# Editing a minibinder against a thioesterase domain protein

Our target was a thioesterase domain-containing protein from Sphingomonadales: MAEGPWAGWSCWTDTAPGTFLDSAIGTSYSRSDAADRATVMLESRPSHANRLGLLHGGLLAAFADHAYFAALAAMGRPEQAAAVTVDLGMQYCGSGKIGPVLRAEVELLRETGRLMFLRLTVFQDDDLIAASNATVRKAPEARKPLSK

We started from this 93-residue minibinder: MDLDDVEGIRAYLRYRNLEYLLDIFDAAGYLIQVLRARPADSSDPEWRMIGFSAGPNPEKTVEEALERARRFLRRFGIDPDEAKIRIEVRKRQ

The predicted pose of the binder on its target:
Amino acid sequence: MAEGPWAGWSCWTDTAPGTFLDSAIGTSYSRSDAADRATVMLESRPSHANRLGLLHGGLLAAFADHAYFAALAAMGRPEQAAAVTVDLGMQYCGSGKIGPVLRAEVELLRETGRLMFLRLTVFQDDDLIAASNATVRKAPEARKPLSK
Amino acid sequence: MDLDDVEGIRAYLRYRNLEYLLDIFDAAGYLIQVLRARPADSSDPEWRMIGFSAGPNPEKTVEEALERARRFLRRFGIDPDEAKIRIEVRKRQ
């Protein structure tokens, strides 16, 4: 974003309104911190609440899943938006609140020819909310599928 | 021009006090749009990513992809009708 409260952050926006990202999660903002680290931010809102008025665990999982790809784009791998999550682990470390910004600190642990291994931690201010790890199958660079 | 013949599209924009670099390419059937910005006439040449889009690619021509790009730019407050734009198309070999 060039101006406003997110000046200096990149914004991920879908080309079609009404997708899960657009309607359920909302706009996220990302920034590269290093070649293998990025920060992804999401403003919390009332629709993210569970029945107790706290952050829904499903929202946190969806945010984590999205944040891996937003982080990869920020780290210089925008083509990996076409990659797929093979597994996603979540540890719900604390109760999240509606109001404070969610901050995911993402690390690319290792990249092989076909896989990427990542982890992240979600905070609100200094409060630890969740931890996650994921394996991502990379988007193919070649235009030719496997024959057969 | 047919998008099947294109490896990528790069647009350079000058709009108000900023320069923008828009890269458009296909990855696994998704159209990827990467928008970067920097201050105009700055001694700092570094581009900063400010926007990103990935979604299905129904477009068949460069012209159609550029129309989609114009909608993308407007989401960032960039009026493509007022911007000074130069477009480079990189063909596949």
């Amino acid at each position: 974003m060039a101006e406003g409260p997110w000046a200096g952050w990149s914004c991920w926006t879908d080309t079609a309104p009404g997708t899960f990202l657009d309607s359920a999660i909302g706009t996220s903002y990302s920034r590269s911190d290093a070649a293998d680290r990025a920060t992804v931010m999401l403003e919390s809102r009332p629709s993210h609440a569970n029945r107790l008025g706290l952050l829904h665990g499903g929202l946190l999982a969806a945010f984590a899943d999205h944040a891996y790809f937003a982080a990869l784009a920020a780290m210089g791998r925008p083509e990996q938006a076409a990659a797929v999550t093979v597994d996603l682990g979540m540890q719900y470390c604390g109760s999240g609140k509606i109001g404070p910004v969610l901050r995911a600190e993402v690390e690319l642990l290792r990249e092989t020819g076909r896989l990427m291994f990542l982890r992240l931690t979600v905070f609100q201010d200094d409060d630890l909310i969740a931890a996650s790890n994921a394996t991502v199958r990379k988007a193919p660079e070649a235009r030719k599928p496997l024959s057969k | 021009m047919d998008l099947d013949d294109v490896e990528g599209i790069r647009a350079y924009l000058r709009y108000r006090n900023l320069e923008y670099l828009l890269d458009i390419f296909d990855a696994a059937g998704y159209l990827i749009q990467v928008l970067r910005a920097r201050p105009a006439d700055s001694s700092d040449p570094e581009w900063r990513m400010i926007g990103f889009s990935a979604g299905p690619n129904p477009e068949k021509t460069v012209e159609e992809a550029l129309e989609r790009a114009r909608r993308f730019l407007r989401r960032f407050g960039i009026d493509p009708d007022e911007a000074k734009i130069r477009i480079e198309v990189r063909k596949r070999q």

The site combined a target strand, around Ser10 to Trp12, with a helical patch including Ala73, Pro78, Glu79, Ala81 and Ala82. The binder's fourth strand paired with that target strand, backbone to backbone, while side chains from its sheet covered the patch. A target loop around Arg143 lay alongside.

Every structure here was modelled, and every effect on binding was computed from those models rather than measured. Each mutant was built on the running best and compared with it, and edited residues always belonged to the binder.

## 1. Ile50→Val/Phe76→Leu

Ile50 made backbone hydrogen bonds to target Met1 and Cys11, and Phe76, on the binder's helix, leaned against both. The mutant ranked better and became the running best. Val50 kept the pairing, Leu76 touched target Cys11 and Thr13, and binder Leu18 reached target Ala2. Smaller side chains may have fitted more easily, though we could credit neither edit alone.

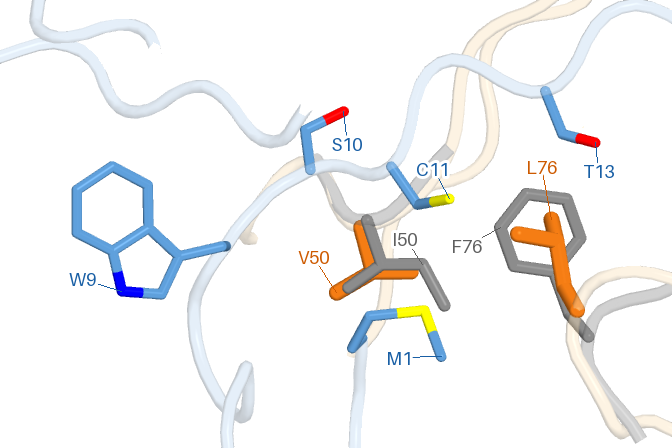
Ile50→Val/Phe76→Leu, with old side chains in gray, new ones in orange, and target residues, including Met1, Cys11 and Thr13, in blue. Throughout, dashed lines are the polar contacts of just the one model drawn; the text follows the consensus of the predictions, so the two can differ.

## 2. Arg75→Met

Next door on the helix, Arg75 hydrogen-bonded to target Thr13 and the backbone of Asp14. Predicted affinity was lower with methionine, so arginine stayed. Met75 only grazed those residues, and binder Leu18 left target Ala2. Losing arginine's hydrogen-bond donors was the likely cost.

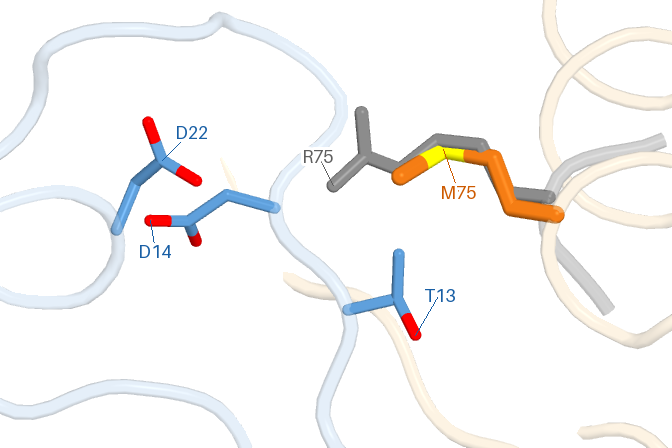
Arg75→Met beside target Thr13, Asp14 and Asp22.

## 3. Phe25→Tyr/Arg68→Lys

Phe25, on the second strand, rested against target Pro78, Glu79 and Pro145, while the helix's Arg68 just brushed target Thr15. This pair scored below the running best. Tyr25 kept only Pro145, and Lys68 had no lasting contact. The added hydroxyl perhaps suited the nonpolar Pro78 surface poorly, but the two edits were never separated.

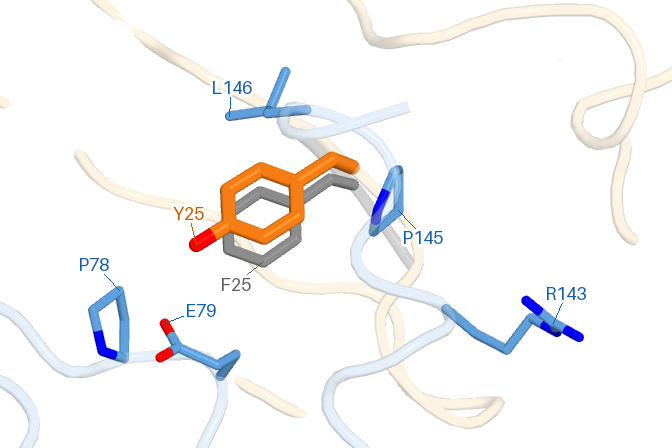
Phe25→Tyr with target Pro78, Glu79 and Pro145.

## 4. Leu76→Lys

Back on the helix, Leu76 sat against target Cys11 and Thr13. Lysine ranked far worse and was dropped. The binder could no longer be placed reliably on the target, leaving us no new contacts to read. A plausible explanation was the cost of burying a charge where a hydrophobic side chain had been.

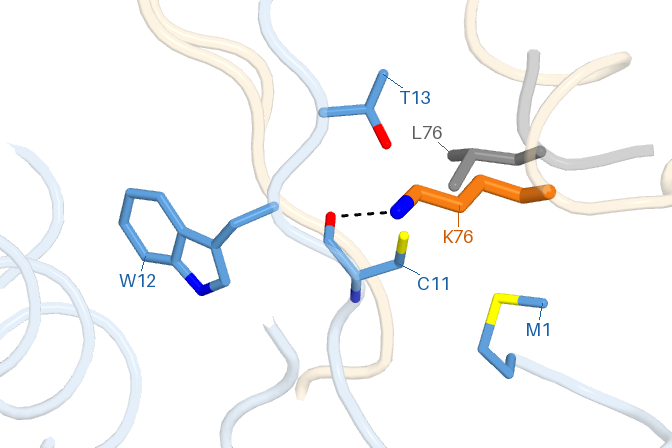
Leu76→Lys near target Met1, Cys11, Trp12 and Thr13.

## 5. Ala27→Val/Met49→Gln

Ala27, on the second strand, touched target Glu79, and Met49, on the fourth, lay against target Ser10 and Ala73. The mutant scored above the running best, and both edits went forward. Val27 added target Ala82 and Ala142, while Gln49 gave up Ala73 but hydrogen-bonded to Ser10. The gain could have come from wider packing, the new bond, or both.

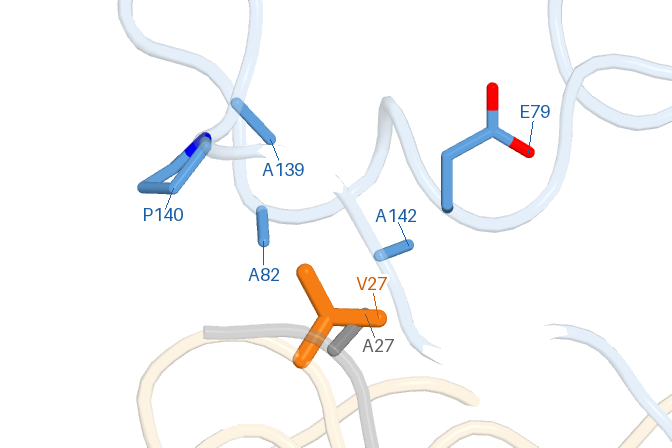
Ala27→Val among target Glu79, Ala82 and Ala142.

## 6. Val27→Asp/Phe52→Val

Val27 now bridged target Glu79, Ala82 and Ala142. Phe52, on the fourth strand, paired its backbone with target Cys11 and Thr13 and set its ring among Trp12, Ala73, Pro78 and Ala81. Predicted affinity came out far lower. Asp27 hardly met the target, and Val52 kept the pairing but packed against Trp12 alone. Both an acid near Glu79 and an underfilled pocket may have hurt.

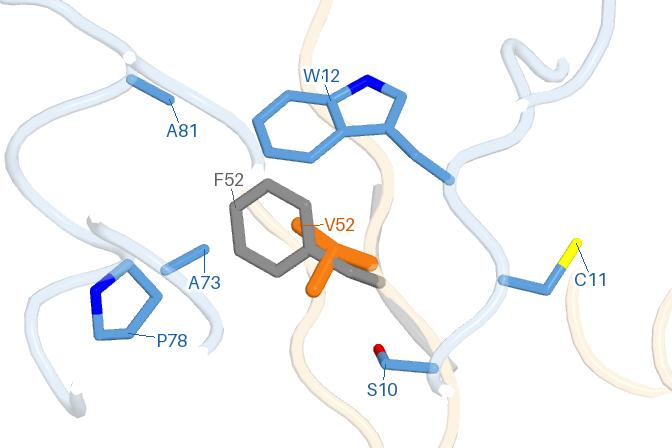
Phe52→Val facing target Trp12, Ala73, Pro78 and Ala81.

## 7. Asp26→Glu

Asp26, on the second strand, made only glancing contact with target Arg143. The ranking was about the same, and aspartate remained. Glu26 was just as peripheral and carried the same charge, which probably explained the indifference, even though binder Arg75 lost its hydrogen bond to target Thr13.

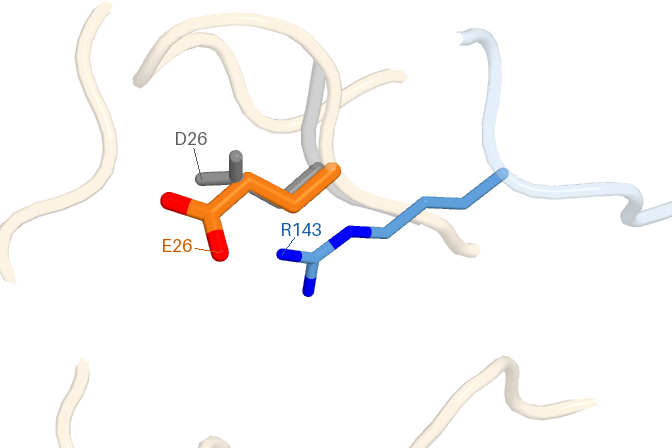
Asp26→Glu next to target Arg143.

## 8. Leu76→Trp/Arg90→Leu

Here Leu76 started against target Cys11 and Thr13, and Arg90, on the fifth strand, against target Leu146. Together the edits scored far below the running best. Trp76 moved onto target Met1 and Ala2, and Leu90 found no stable partner. Binder Ser53 gained hydrogen bonds to target Asp14, but binder Phe52, Phe72 and Arg75 all lost interactions with target Thr13. Tryptophan's bulk may have pried that region apart, although its effect was not isolated.

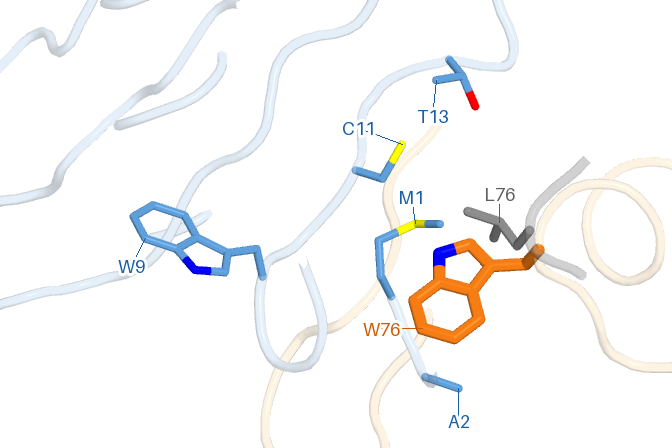
Leu76→Trp with target Met1, Ala2, Cys11 and Thr13.

## 9. Tyr30→Ile

On the third strand, Tyr30 lay against target Ala82. Predicted affinity was higher with isoleucine, giving us a new running best. Ile30 touched the same alanine, so the contacts did not explain the gain. Possibly a compact aliphatic group fitted that methyl more neatly.

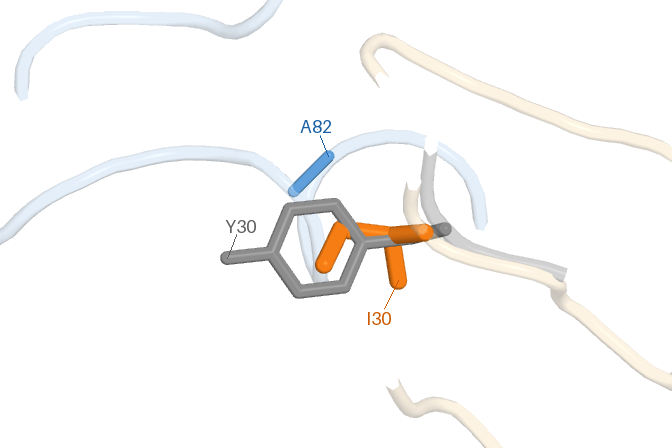
Tyr30→Ile beside target Ala82.

## 10. Val27→Gln/Gly51→Val

Val27 still met target Glu79, Ala82 and Ala142, while Gly51, in the pairing strand, made a backbone hydrogen bond to target Ser10. This mutant ranked far worse. The binder shifted, and although Gln27 bonded to the backbone of target Pro140, Val51 lost the Ser10 bond and binder Val50 lost its pairing with target Met1. Adding a side chain at the glycine may have crowded the strands, though glutamine could have contributed too.

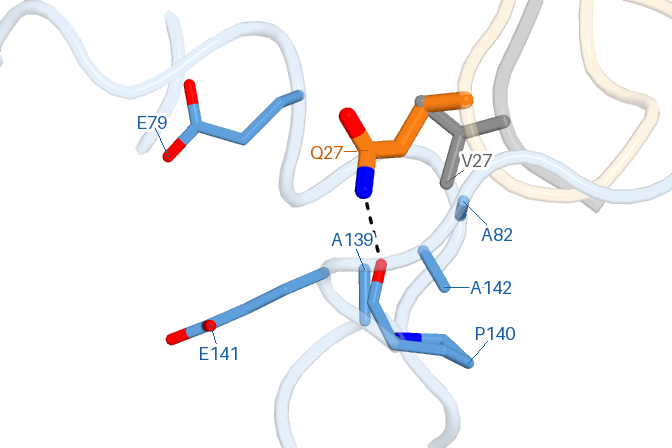
Val27→Gln among target Glu79, Ala82, Ala139 and Pro140.

## 11. Phe52→Arg

Phe52, as we saw, filled the space among target Trp12, Ala73, Pro78 and Ala81. With arginine, predicted affinity was far lower. The backbone pairing survived, but Arg52 lost Pro78 and Ala81, the binder moved, and its Gln49 let go of target Ser10. This single edit suggested that a flexible, charged side chain could not replace the ring in a hydrophobic pocket.

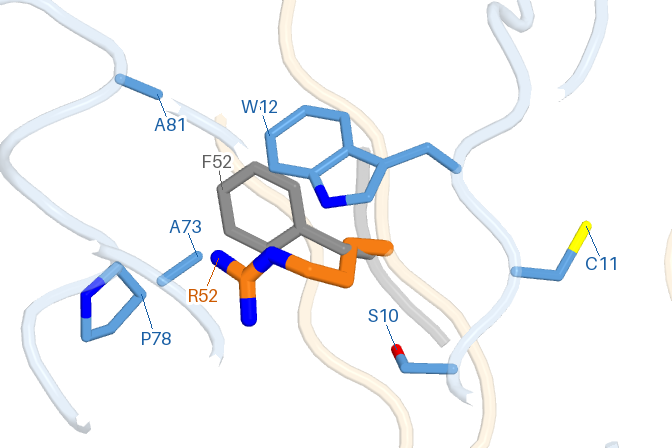
Phe52→Arg with target Trp12, Ala73, Pro78 and Ala81.

## 12. Arg90→Val

Arg90 rested on Leu146 in the target's loop. Valine scored about level with the running best and was not kept. It held the same contact, and binder Arg10 reached target Ser147 and Lys148 to no evident benefit. Arginine's charge seemed dispensable at position 90.

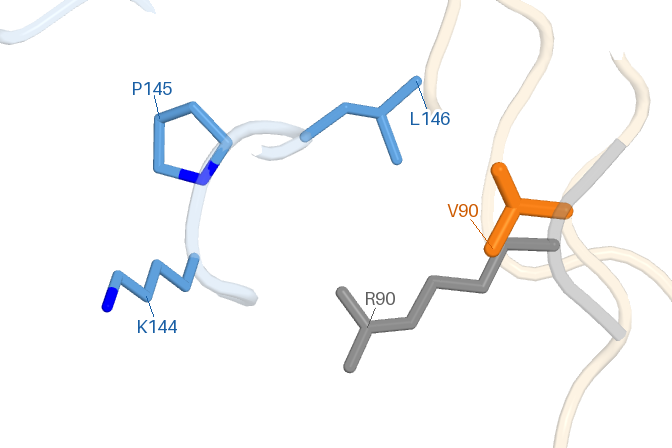
Arg90→Val near target Lys144, Pro145 and Leu146.

## 13. Phe52→Tyr/Leu76→Tyr

Phe52 occupied its pocket beside target Trp12, and Leu76 covered target Cys11 and Thr13. The double tyrosine ranked worse. Tyr52 hydrogen-bonded to the backbone of target Pro78 but lost Ala81, while Tyr76 bonded to the backbone of target Cys11 and reached Met1. At either position, the new bond may not have repaid the cost of stripping water from a hydroxyl.

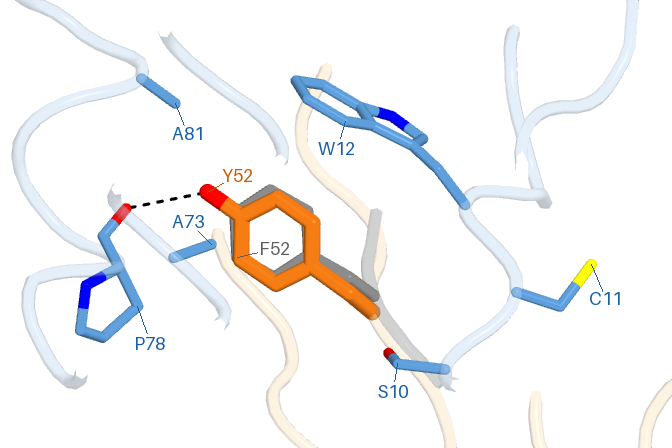
Phe52→Tyr facing target Trp12, Ala73, Pro78 and Ala81.

## 14. Asp23→Ile/Phe52→Trp

Asp23, on the second strand, touched target Pro145, and Phe52 spanned the target's strand and helical patch. The result scored far below the running best. Ile23 made no persistent contact, Trp52 lost target Pro78 and Ala81, and binder Phe25 also came off Pro78. The larger ring may have fitted poorly, but we could not exclude a cost from removing aspartate.

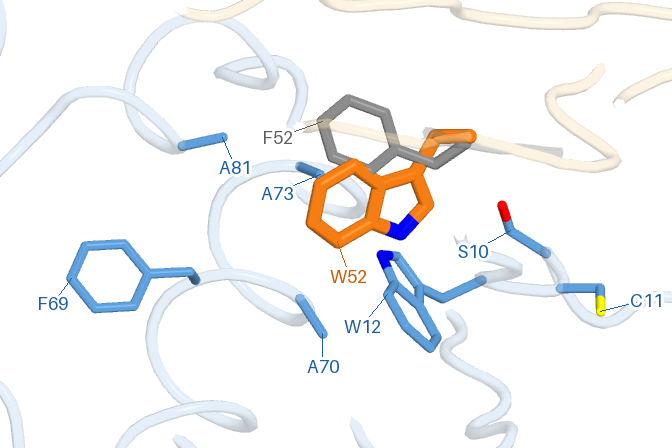
Phe52→Trp among target Trp12, Phe69, Ala73 and Ala81.

## 15. Arg90→Glu

This edit reversed the charge of Arg90, which lay against target Leu146. Predicted affinity was essentially unchanged, so arginine stayed. Glu90 still touched Leu146, consistent with a contact that needed only some side-chain carbon.

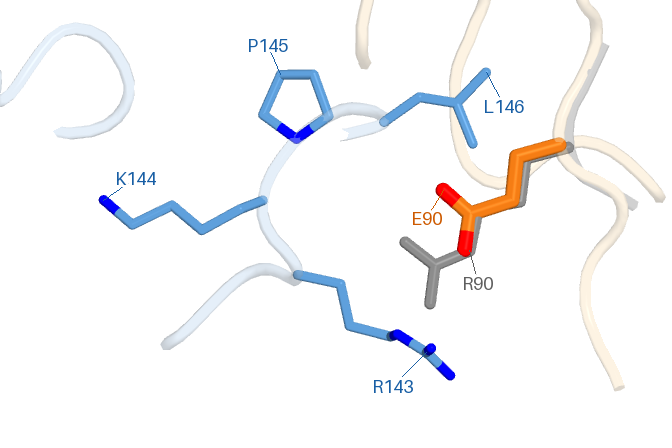
Arg90→Glu beside target Arg143, Lys144, Pro145 and Leu146.

## The overall best and its lessons

Mutant 9 was the overall best, with this sequence: MDLDDVEGIRAYLRYRNLEYLLDIFDVAGILIQVLRARPADSSDPEWRQVGFSAGPNPEKTVEEALERARRFLRRLGIDPDEAKIRIEVRKRQ

It carried Ala27→Val/Tyr30→Ile/Met49→Gln/Ile50→Val/Phe76→Leu, ranked far better than the start, and had a confidently predicted interface.

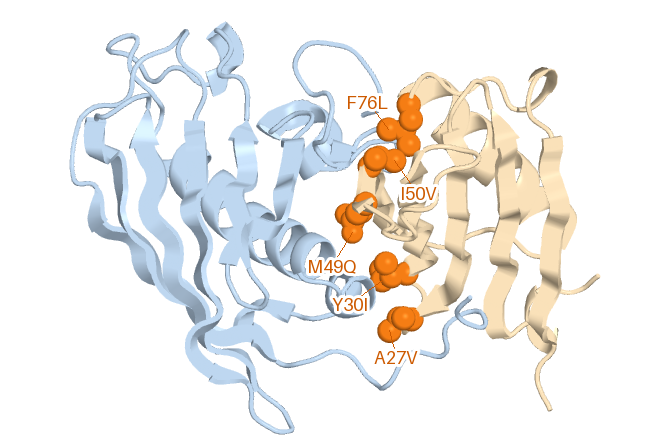
The final complex, with the target in pale blue, the binder in pale orange, and side chains changed from the start as orange spheres.

So what did this target want? The predictions favored a binder strand, through Val50, Gly51 and Phe52, paired with the target's own. Phenylalanine at 52 reached from target Trp12 to the helical patch, and every mutant replacing it ranked worse, although only arginine was tested alone.

Over that patch, they favored hydrophobic binder residues: Phe25, Val27 and Ile30, beside the unedited Ile32 and Val34. Near target Cys11 they favored a medium-sized aliphatic side chain, binder Leu76, with polar partners along the edges: binder Gln49 for target Ser10, and binder Arg75 by target Asp14. Binder positions 26 and 90 tolerated the single edits tried.

The clearest things to avoid were positive charge at binder positions 52 and 76, and methionine in place of Arg75. Paired edits also cautioned against aromatics at 76, polar groups at 25 and 27, and a side chain at 51. Where extra hydrogen bonds came at the expense of strand pairing or pocket packing, predicted affinity was lower.